The target is a hemerythrin-like domain-containing protein from Micromonosporaceae.

Target sequence: MAADTTTGRRSYEAARRRRAELLQAIQSFEQAVAAPAGGPAWRERVRRRLRALRDQLAEHMVVTEGPDGLYAELLEHAPRLDRPVAGLVAEHQTLVVRADSLARWLRPDREVERVRQRAGDLLSALSRHRQRGADLVYEAYAMDIGGET

Starting minibinder: MSEVKVKLSKEEFEKLAELADEDKVDEFVEYLRKIVKEQIPSEEFTPQAFYTAIYQFFKLLEEAEAQ

Co-folded model of the target and the binder:
Amino acid sequence: MAADTTTGRRSYEAARRRRAELLQAIQSFEQAVAAPAGGPAWRERVRRRLRALRDQLAEHMVVTEGPDGLYAELLEHAPRLDRPVAGLVAEHQTLVVRADSLARWLRPDREVERVRQRAGDLLSALSRHRQRGADLVYEAYAMDIGGET
Amino acid sequence: MSEVKVKLSKEEFEKLAELADEDKVDEFVEYLRKIVKEQIPSEEFTPQAFYTAIYQFFKLLEEAEAQ
Repeated sequence: MAADTTTGRRSYEAARRRRAELLQAIQSFEQAVAAPAGGPAWRERVRRRLRALRDQLAEHMVVTEGPDGLYAELLEHAPRLDRPVAGLVAEHQTLVVRADSLARWLRPDREVERVRQRAGDLLSALSRHRQRGADLVYEAYAMDIGGET
Repeated sequence: MSEVKVKLSKEEFEKLAELADEDKVDEFVEYLRKIVKEQIPSEEFTPQAFYTAIYQFFKLLEEAEAQ
């Protein structure tokens, strides 16, 4: 029982750290996409930042979906959140497809505005996903543990 | 990372490529999920298996476009 509380805090802190790293990768990617698109350096910078973002998304998925990850801890703590957690997992699948598809669109013959449009869709989906994740964590820990008033 | 090898017919590969090219992400996921479910036992159909299938498809697409 005591080990569960300590393990839960370590899982939460690990997911929080990976969440911050994911945000930094999102912001870095967004800045590269928004930069002026003069010449081939733009595509290479965008490609590099998208790869870093995709790597951080994969780490996010490990620390959330893994057997000792945040979602398992959330459901142990607050079983009523089963459907919202399933929704976050489903969002991971579409985020991966968006990211991997966009990486394909970074070939030299693709139009910059089409790349920017898809990048915008990915960024919007990530923003919504992060908000839903934050709301879920708040509902599980802040409202259950400290908010009985 | 488990190696889930999903076989795609020419028609299935072309459909997935079209969906990805048109940014029809939800249709892509639904179609690929259907293919994977038909090829592996339900007990082995995990999120990780599906992520592997996504990765393998885009790797194959990249290789096909490089030729």

All structures and binding outcomes here are computed predictions, with no experiment behind them.

## Variant 1: F28Y

Q: Binder Phe28, in helix 2, rests against target Val97. What does adding a hydroxyl with F28Y do?

A: Computed binding goes down sharply. The variant has no reliable docked position, so its contacts cannot be read. A polar hydroxyl may be hard to accommodate at this nonpolar contact. The starting design remains the incumbent, the best so far and the basis for the next variant.

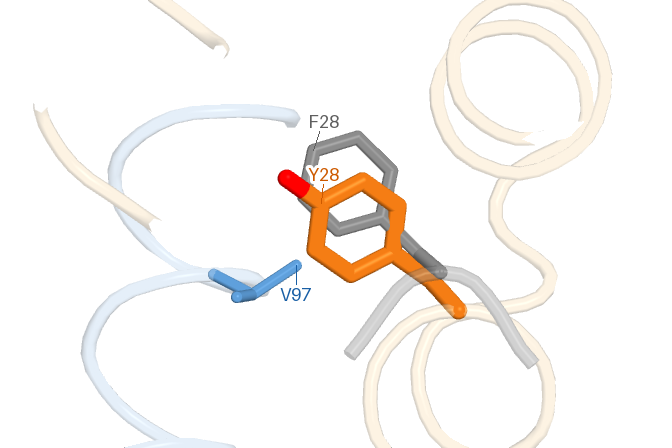
F28Y beside target Val97, with the old side chain in gray, the new one in orange and the target in blue. Dashes in these pictures mark polar contacts in a single prediction; a bond that most other predictions lack is treated as absent in the text.

## Variant 2: A20R

Q: Binder Ala20, in helix 1, makes backbone hydrogen bonds to target Ser101 and Arg118. How does A20R fare?

A: It is far inferior by the score and is dropped. The binder can no longer be placed with confidence. Where the backbone comes this close to a target arginine, a long, positive side chain plausibly brings both crowding and repulsion.

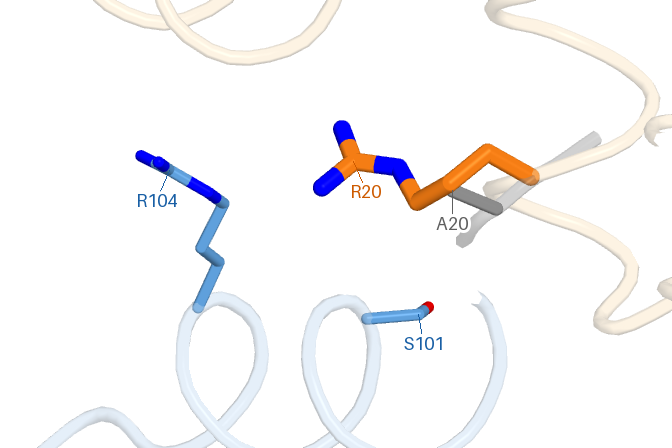
A20R with target Ser101 and Arg104.

## Variant 3: E22K

Q: Binder Glu22, in helix 1, only grazes target Arg118. What follows from reversing its charge with E22K?

A: The substitution is predicted to be very damaging, and the incumbent stands. Lys22 makes no lasting contact with the target. Losing so faint a contact hardly explains the result, though the arginine-rich surface nearby may favor negative charge even at a distance.

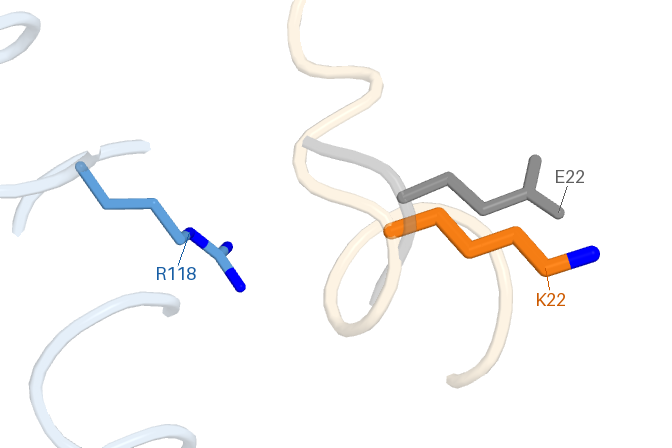
E22K with target Arg118.

## Variant 4: Y51E

Q: What happens when Y51E puts an acid in place of an aromatic ring in the binder's helix 3?

A: Computed binding falls steeply, so Tyr51 stays. The tyrosine lies against target Met61, Glu65, His92 and Gln93 and hydrogen-bonds to that glutamate. Glu51 forms a salt bridge with target Arg54 and touches Met61 and Val96. The new ion pair apparently cannot repay the lost packing and the cost of placing a charge among nonpolar groups.

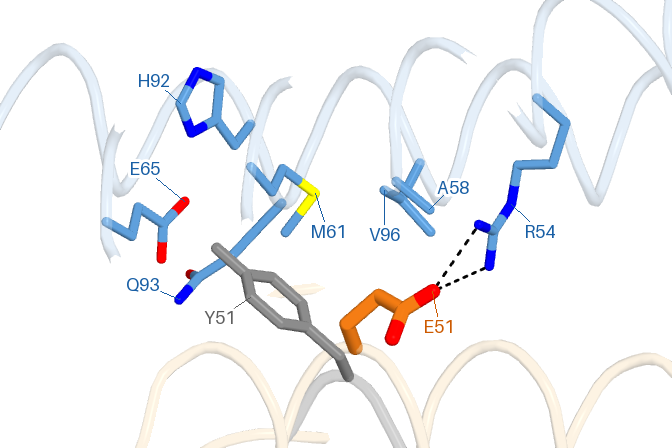
Y51E among target Arg54, Met61, Glu65, His92, Gln93 and Val96.

## Variant 5: F28R

Q: How does the binder respond to F28R, which brings a flexible, charged side chain into helix 2?

A: This is expected to hurt badly and is not kept. The ring that met target Val97 is gone, and no dependable binding arrangement emerges. Together with F28Y, this suggests that the position needs a wholly nonpolar side chain.

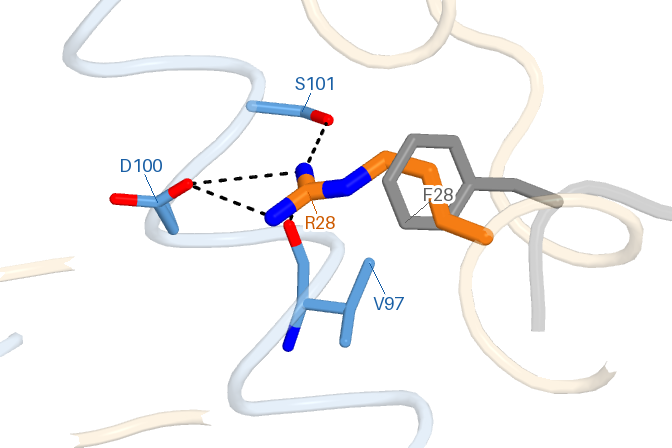
F28R with target Val97, Asp100 and Ser101.

## Variant 6: F50Y

Q: Binder Phe50, in helix 3, leans on target Gln93. What is the effect of F50Y?

A: The variant is inferior by the score, leaving the incumbent in place. Tyr50 meets the same glutamine, so the contacts do not explain the decline. The hydroxyl gains no hydrogen bond to the target that might offset any cost of shedding water.

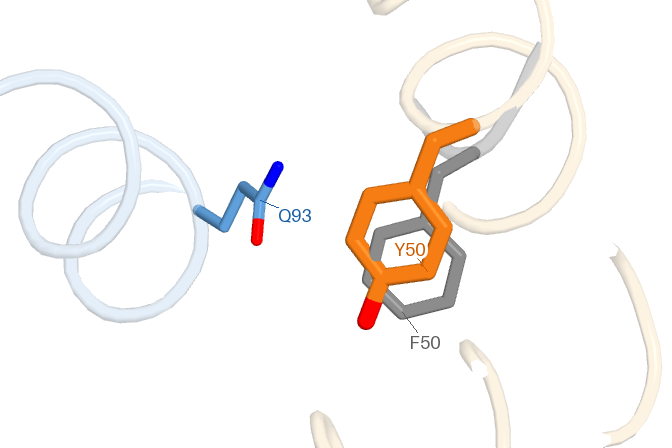
F50Y beside target Gln93.

## Variant 7: D23L

Q: Binder Asp23, in the loop after helix 1, lies near the like charge of target Asp121. Does D23L help or hurt?

A: It is expected to hurt and is set aside. Leucine removes the close pairing of acids and still touches target Arg118, but gives up a salt bridge to target Arg98. Binder Ala20 also loses its backbone bond to Arg118, and binder Glu65 its packing against target Arg104. The aspartate's attractions seem to outweigh its repulsion.

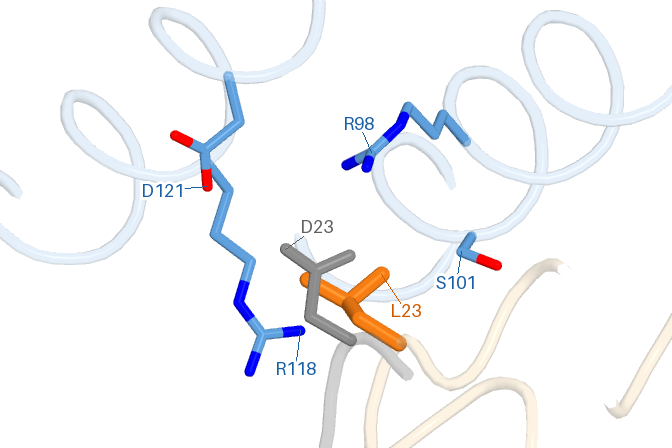
D23L with target Arg98, Ser101, Arg118 and Asp121.

## Variant 8: D21S

Q: Binder Asp21, in helix 1, forms salt bridges with target Arg104 and Arg110. What does D21S do?

A: Computed binding goes down, and Asp21 is retained. Serine preserves the backbone hydrogen bond to target Arg118 but loses both bridges, while binder Glu65 stops packing against Arg104. A side chain that is both short and neutral probably offers these arginines too little.

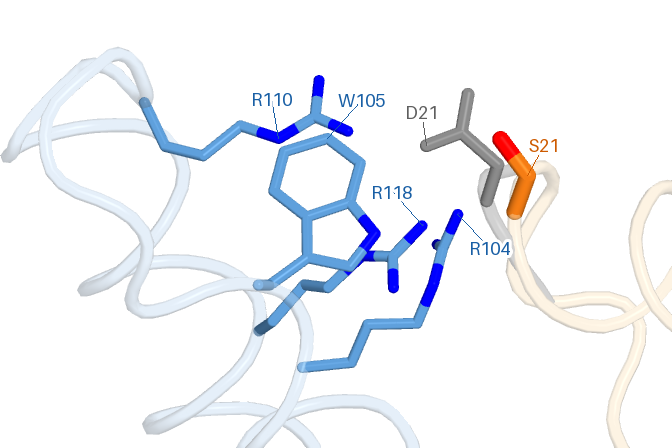
D21S with target Arg104, Trp105, Arg110 and Arg118.

## Variant 9: E62D

Q: Binder Glu62, in helix 3, has no persistent partner on the target. How does shortening it with E62D turn out?

A: The substitution is predicted to be damaging and is discarded. Asp62 merely brushes target Arg104, which does not account for the loss. One possibility is that aspartate, a poorer helix former than glutamate, unsettles helix 3.

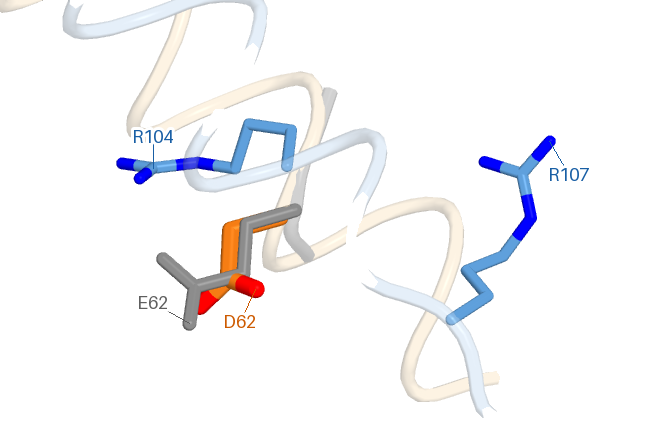
E62D with target Arg104 and Arg107.

## Variant 10: Y55K

Q: Binder Tyr55, also in helix 3, makes no consistent target contact. What comes of Y55K?

A: Computed binding goes up greatly, and this variant becomes the incumbent. Lys55 lies against target Asp100 and forms a salt bridge with it, which appears to outweigh the nearby positive charge of target Arg54. Neighboring contacts shift too. Binder Ile54 gains target Gln93, while binder Tyr51 gains target Val96 but leaves target Gln93 and Glu65, losing its hydrogen bond.

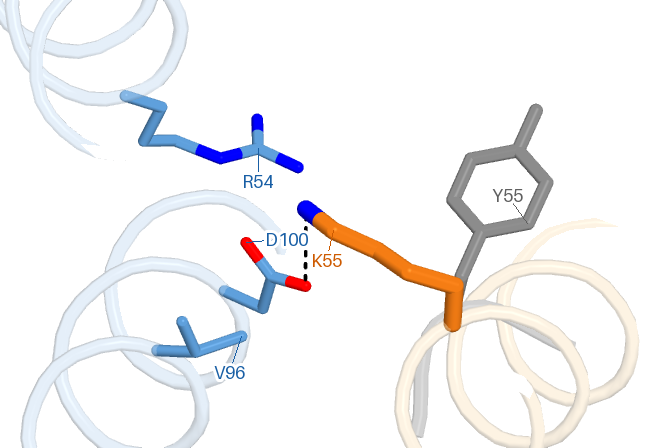
Y55K with target Arg54, Val96 and Asp100.

## Variant 11: D21Q

Q: With Lys55 in place, how does D21Q in the binder's helix 1 compare?

A: It is predicted to be tolerated, with no clear gain, so the incumbent holds. Gln21 keeps the backbone bond to target Arg118 but loses the salt bridge to Arg104. Binder Glu62 now touches that target residue, while the binder loses Ala20's bond to Ser101, Lys55's packing against Asp100 and Glu65's bridge to Arg107. Charge at position 21 thus seems dispensable here. Either glutamine's length or the changed background could explain the contrast with serine.

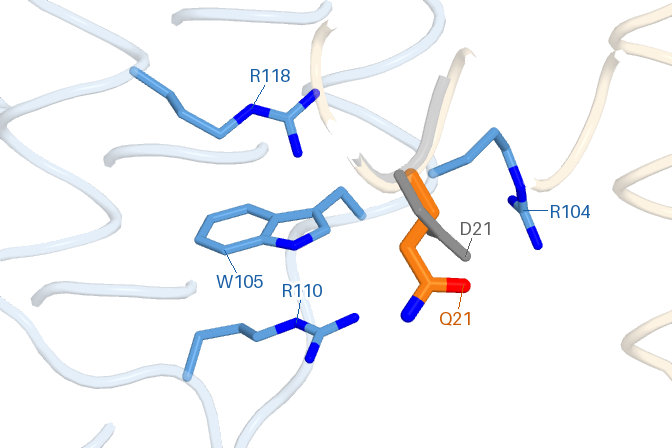
D21Q with target Arg104, Trp105, Arg110 and Arg118.

## Variant 12: Y51M

Q: Binder Tyr51 now contacts target Met61 and Val96. What happens when Y51M replaces its ring with a flexible chain?

A: The variant is superior by the score, making Y51M/Y55K the incumbent. Met51 keeps both contacts and adds target His92 and Gln93. Binder Gln48 gains a hydrogen bond to target Glu65, and binder Lys55 shifts its packing from target Asp100 to Val96 while keeping its salt bridge. A pliable, nonpolar chain probably fits this patch better than rigid tyrosine or charged glutamate.

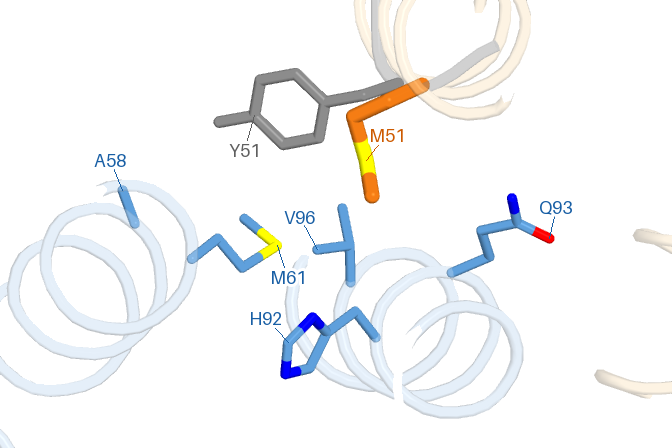
Y51M among target Ala58, Met61, His92, Gln93 and Val96.

## Variant 13: I54T

Q: Binder Ile54, in helix 3, sits against target Gln93 and Val97. What is the result of I54T?

A: A large drop in computed binding rules it out. The smaller, more polar threonine reaches only Val97. Binder Met51, Lys55 and Phe58 lose contact with target His92, Val96 and Val97, respectively, and new contacts from binder Val29, Arg33 and Phe50 do not compensate. Isoleucine's nonpolar bulk likely helps seat the whole helix.

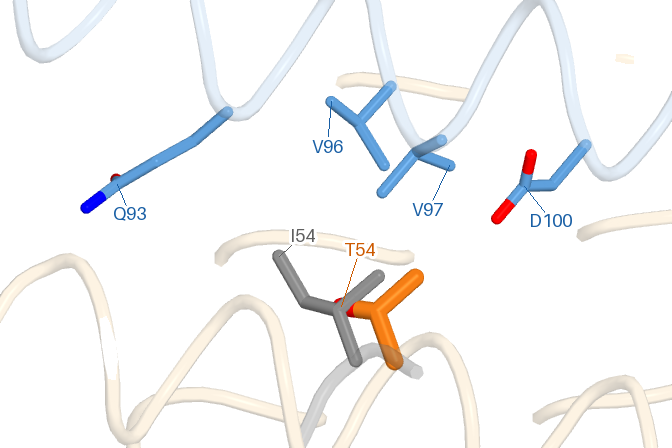
I54T with target Gln93, Val96, Val97 and Asp100.

## Variant 14: A17N

Q: Binder Ala17, in helix 1, is just within reach of target Arg104. How does A17N fare?

A: It is about level by the score and is not adopted. Asn17 hydrogen-bonds to Arg104, binder Asp21 gains a bridge to target Arg110, and binder Arg33 bonds to target Gln93. These polar contacts may do little more than replace interactions with water.

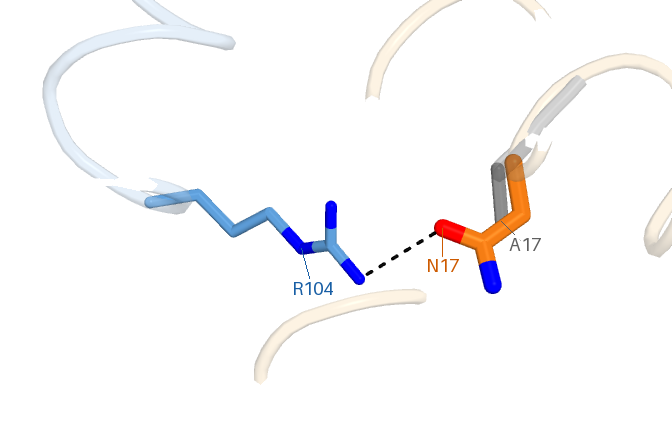
A17N beside target Arg104.

## Variant 15: E38K

Q: Binder Glu38, in helix 2, lies away from the target. What does the charge reversal E38K do?

A: Computed binding is essentially unchanged, and the incumbent stays. Neither side chain engages the target. The contrast with E22K suggests that the cost of a positive charge depends on where it sits.

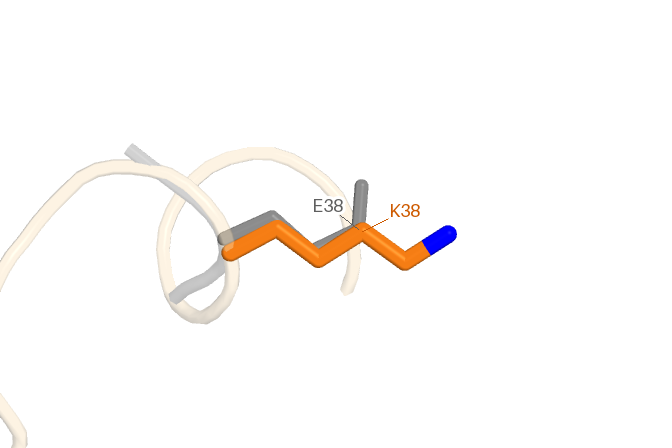
E38K, with no target residue near enough to draw.

## Variant 16: F13I

Q: Binder Phe13, in helix 1, also lies away from the target. What does F13I do?

A: It is predicted to be advantageous, and F13I/Y51M/Y55K becomes the incumbent. Neither residue has a stable target contact, so the interface offers no direct explanation. Isoleucine might adjust how the binder's own helices fit together.

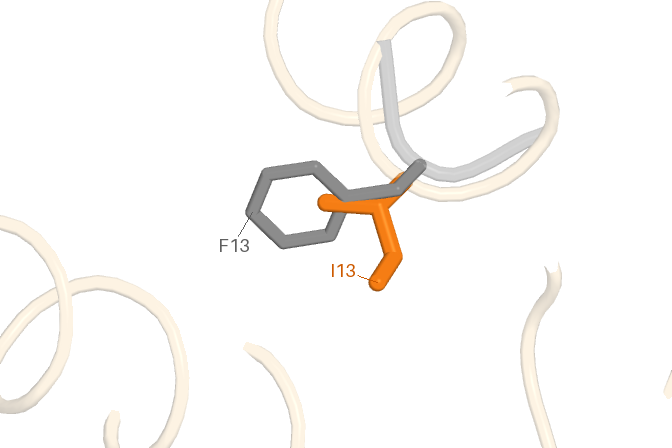
F13I, with no target residue near enough to draw.

## Variant 17: F28Y

Q: How does F28Y, in helix 2, behave in a binder that now carries F13I/Y51M/Y55K?

A: It is again far inferior by the score, so Phe28 remains. This time tyrosine keeps the contact with target Val97, although binder Glu65 loses its salt bridge to target Arg107. That hardly explains so large a fall, but the repeat in a different background points to the hydroxyl itself.

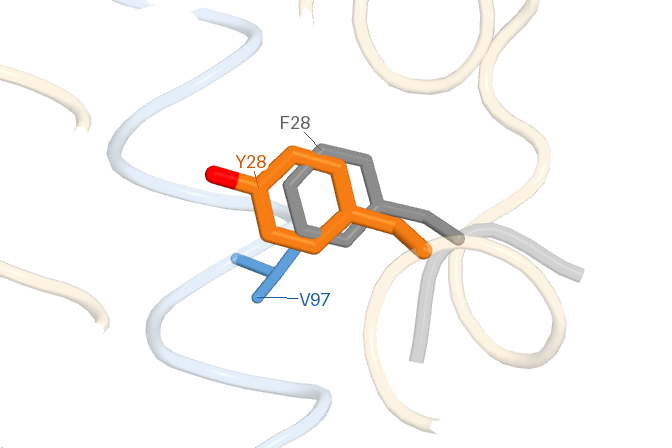
F28Y beside target Val97.

## Variant 18: V25L

Q: Binder Val25, in helix 2, nestles among target Thr94, Val97 and Arg98. What is the effect of enlarging it with V25L?

A: Computed binding goes down, and valine is kept. Leu25 still meets Val97 and Arg98 but loses Thr94. Since both side chains are nonpolar, valine's compact shape is the likely advantage.

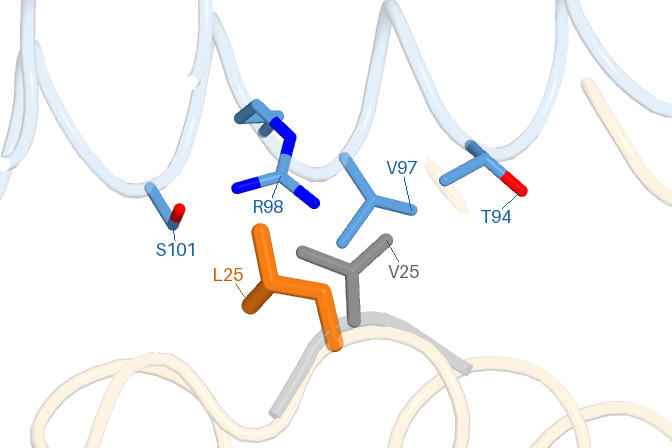
V25L with target Thr94, Val97, Arg98 and Ser101.

## What the predictions favor

The best design overall carries F13I/Y51M/Y55K. It is far superior to the start by the score, and its interface is predicted with confidence.

Final sequence: MSEVKVKLSKEEIEKLAELADEDKVDEFVEYLRKIVKEQIPSEEFTPQAFMTAIKQFFKLLEEAEAQ

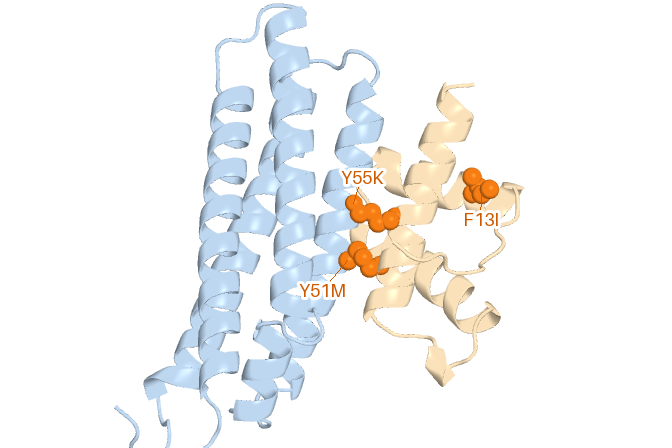
The final complex, with the target in pale blue, the binder in pale orange and the side chains that differ from the start as orange spheres.

The predictions favor closely fitted nonpolar side chains along the target helix bearing Gln93, Thr94, Val96 and Val97. On the binder, that means compact Val25, aromatic Phe28 and Phe50, branched Ile54 and flexible Met51, which also reaches target Met61 and His92. Binder Val29 and Phe58 extend this face, though neither is varied here.

Around that center, the predictions favor complementary charge. Binder Lys55 pairs with target Asp100 and brings the largest gain. Binder Asp21, Asp23 and Glu65 face target Arg98, Arg104, Arg107 and Arg118, although glutamine is tolerated at 21. The binder's backbone at Ala20 and Asp21 also bonds to Arg118. Away from the interface, the binder does better with Ile13 than Phe13, and with Glu62 than Asp62, for reasons the contacts leave open.

The binder substitutions to avoid are positive charge at 20, 22 or 28, a ring hydroxyl at 28 or 50, an acid at 51, a small polar residue at 21 or 54, and leucine at 23 or 25. A new salt bridge or hydrogen bond is not enough on its own, and is expected to help most when the nonpolar packing is preserved.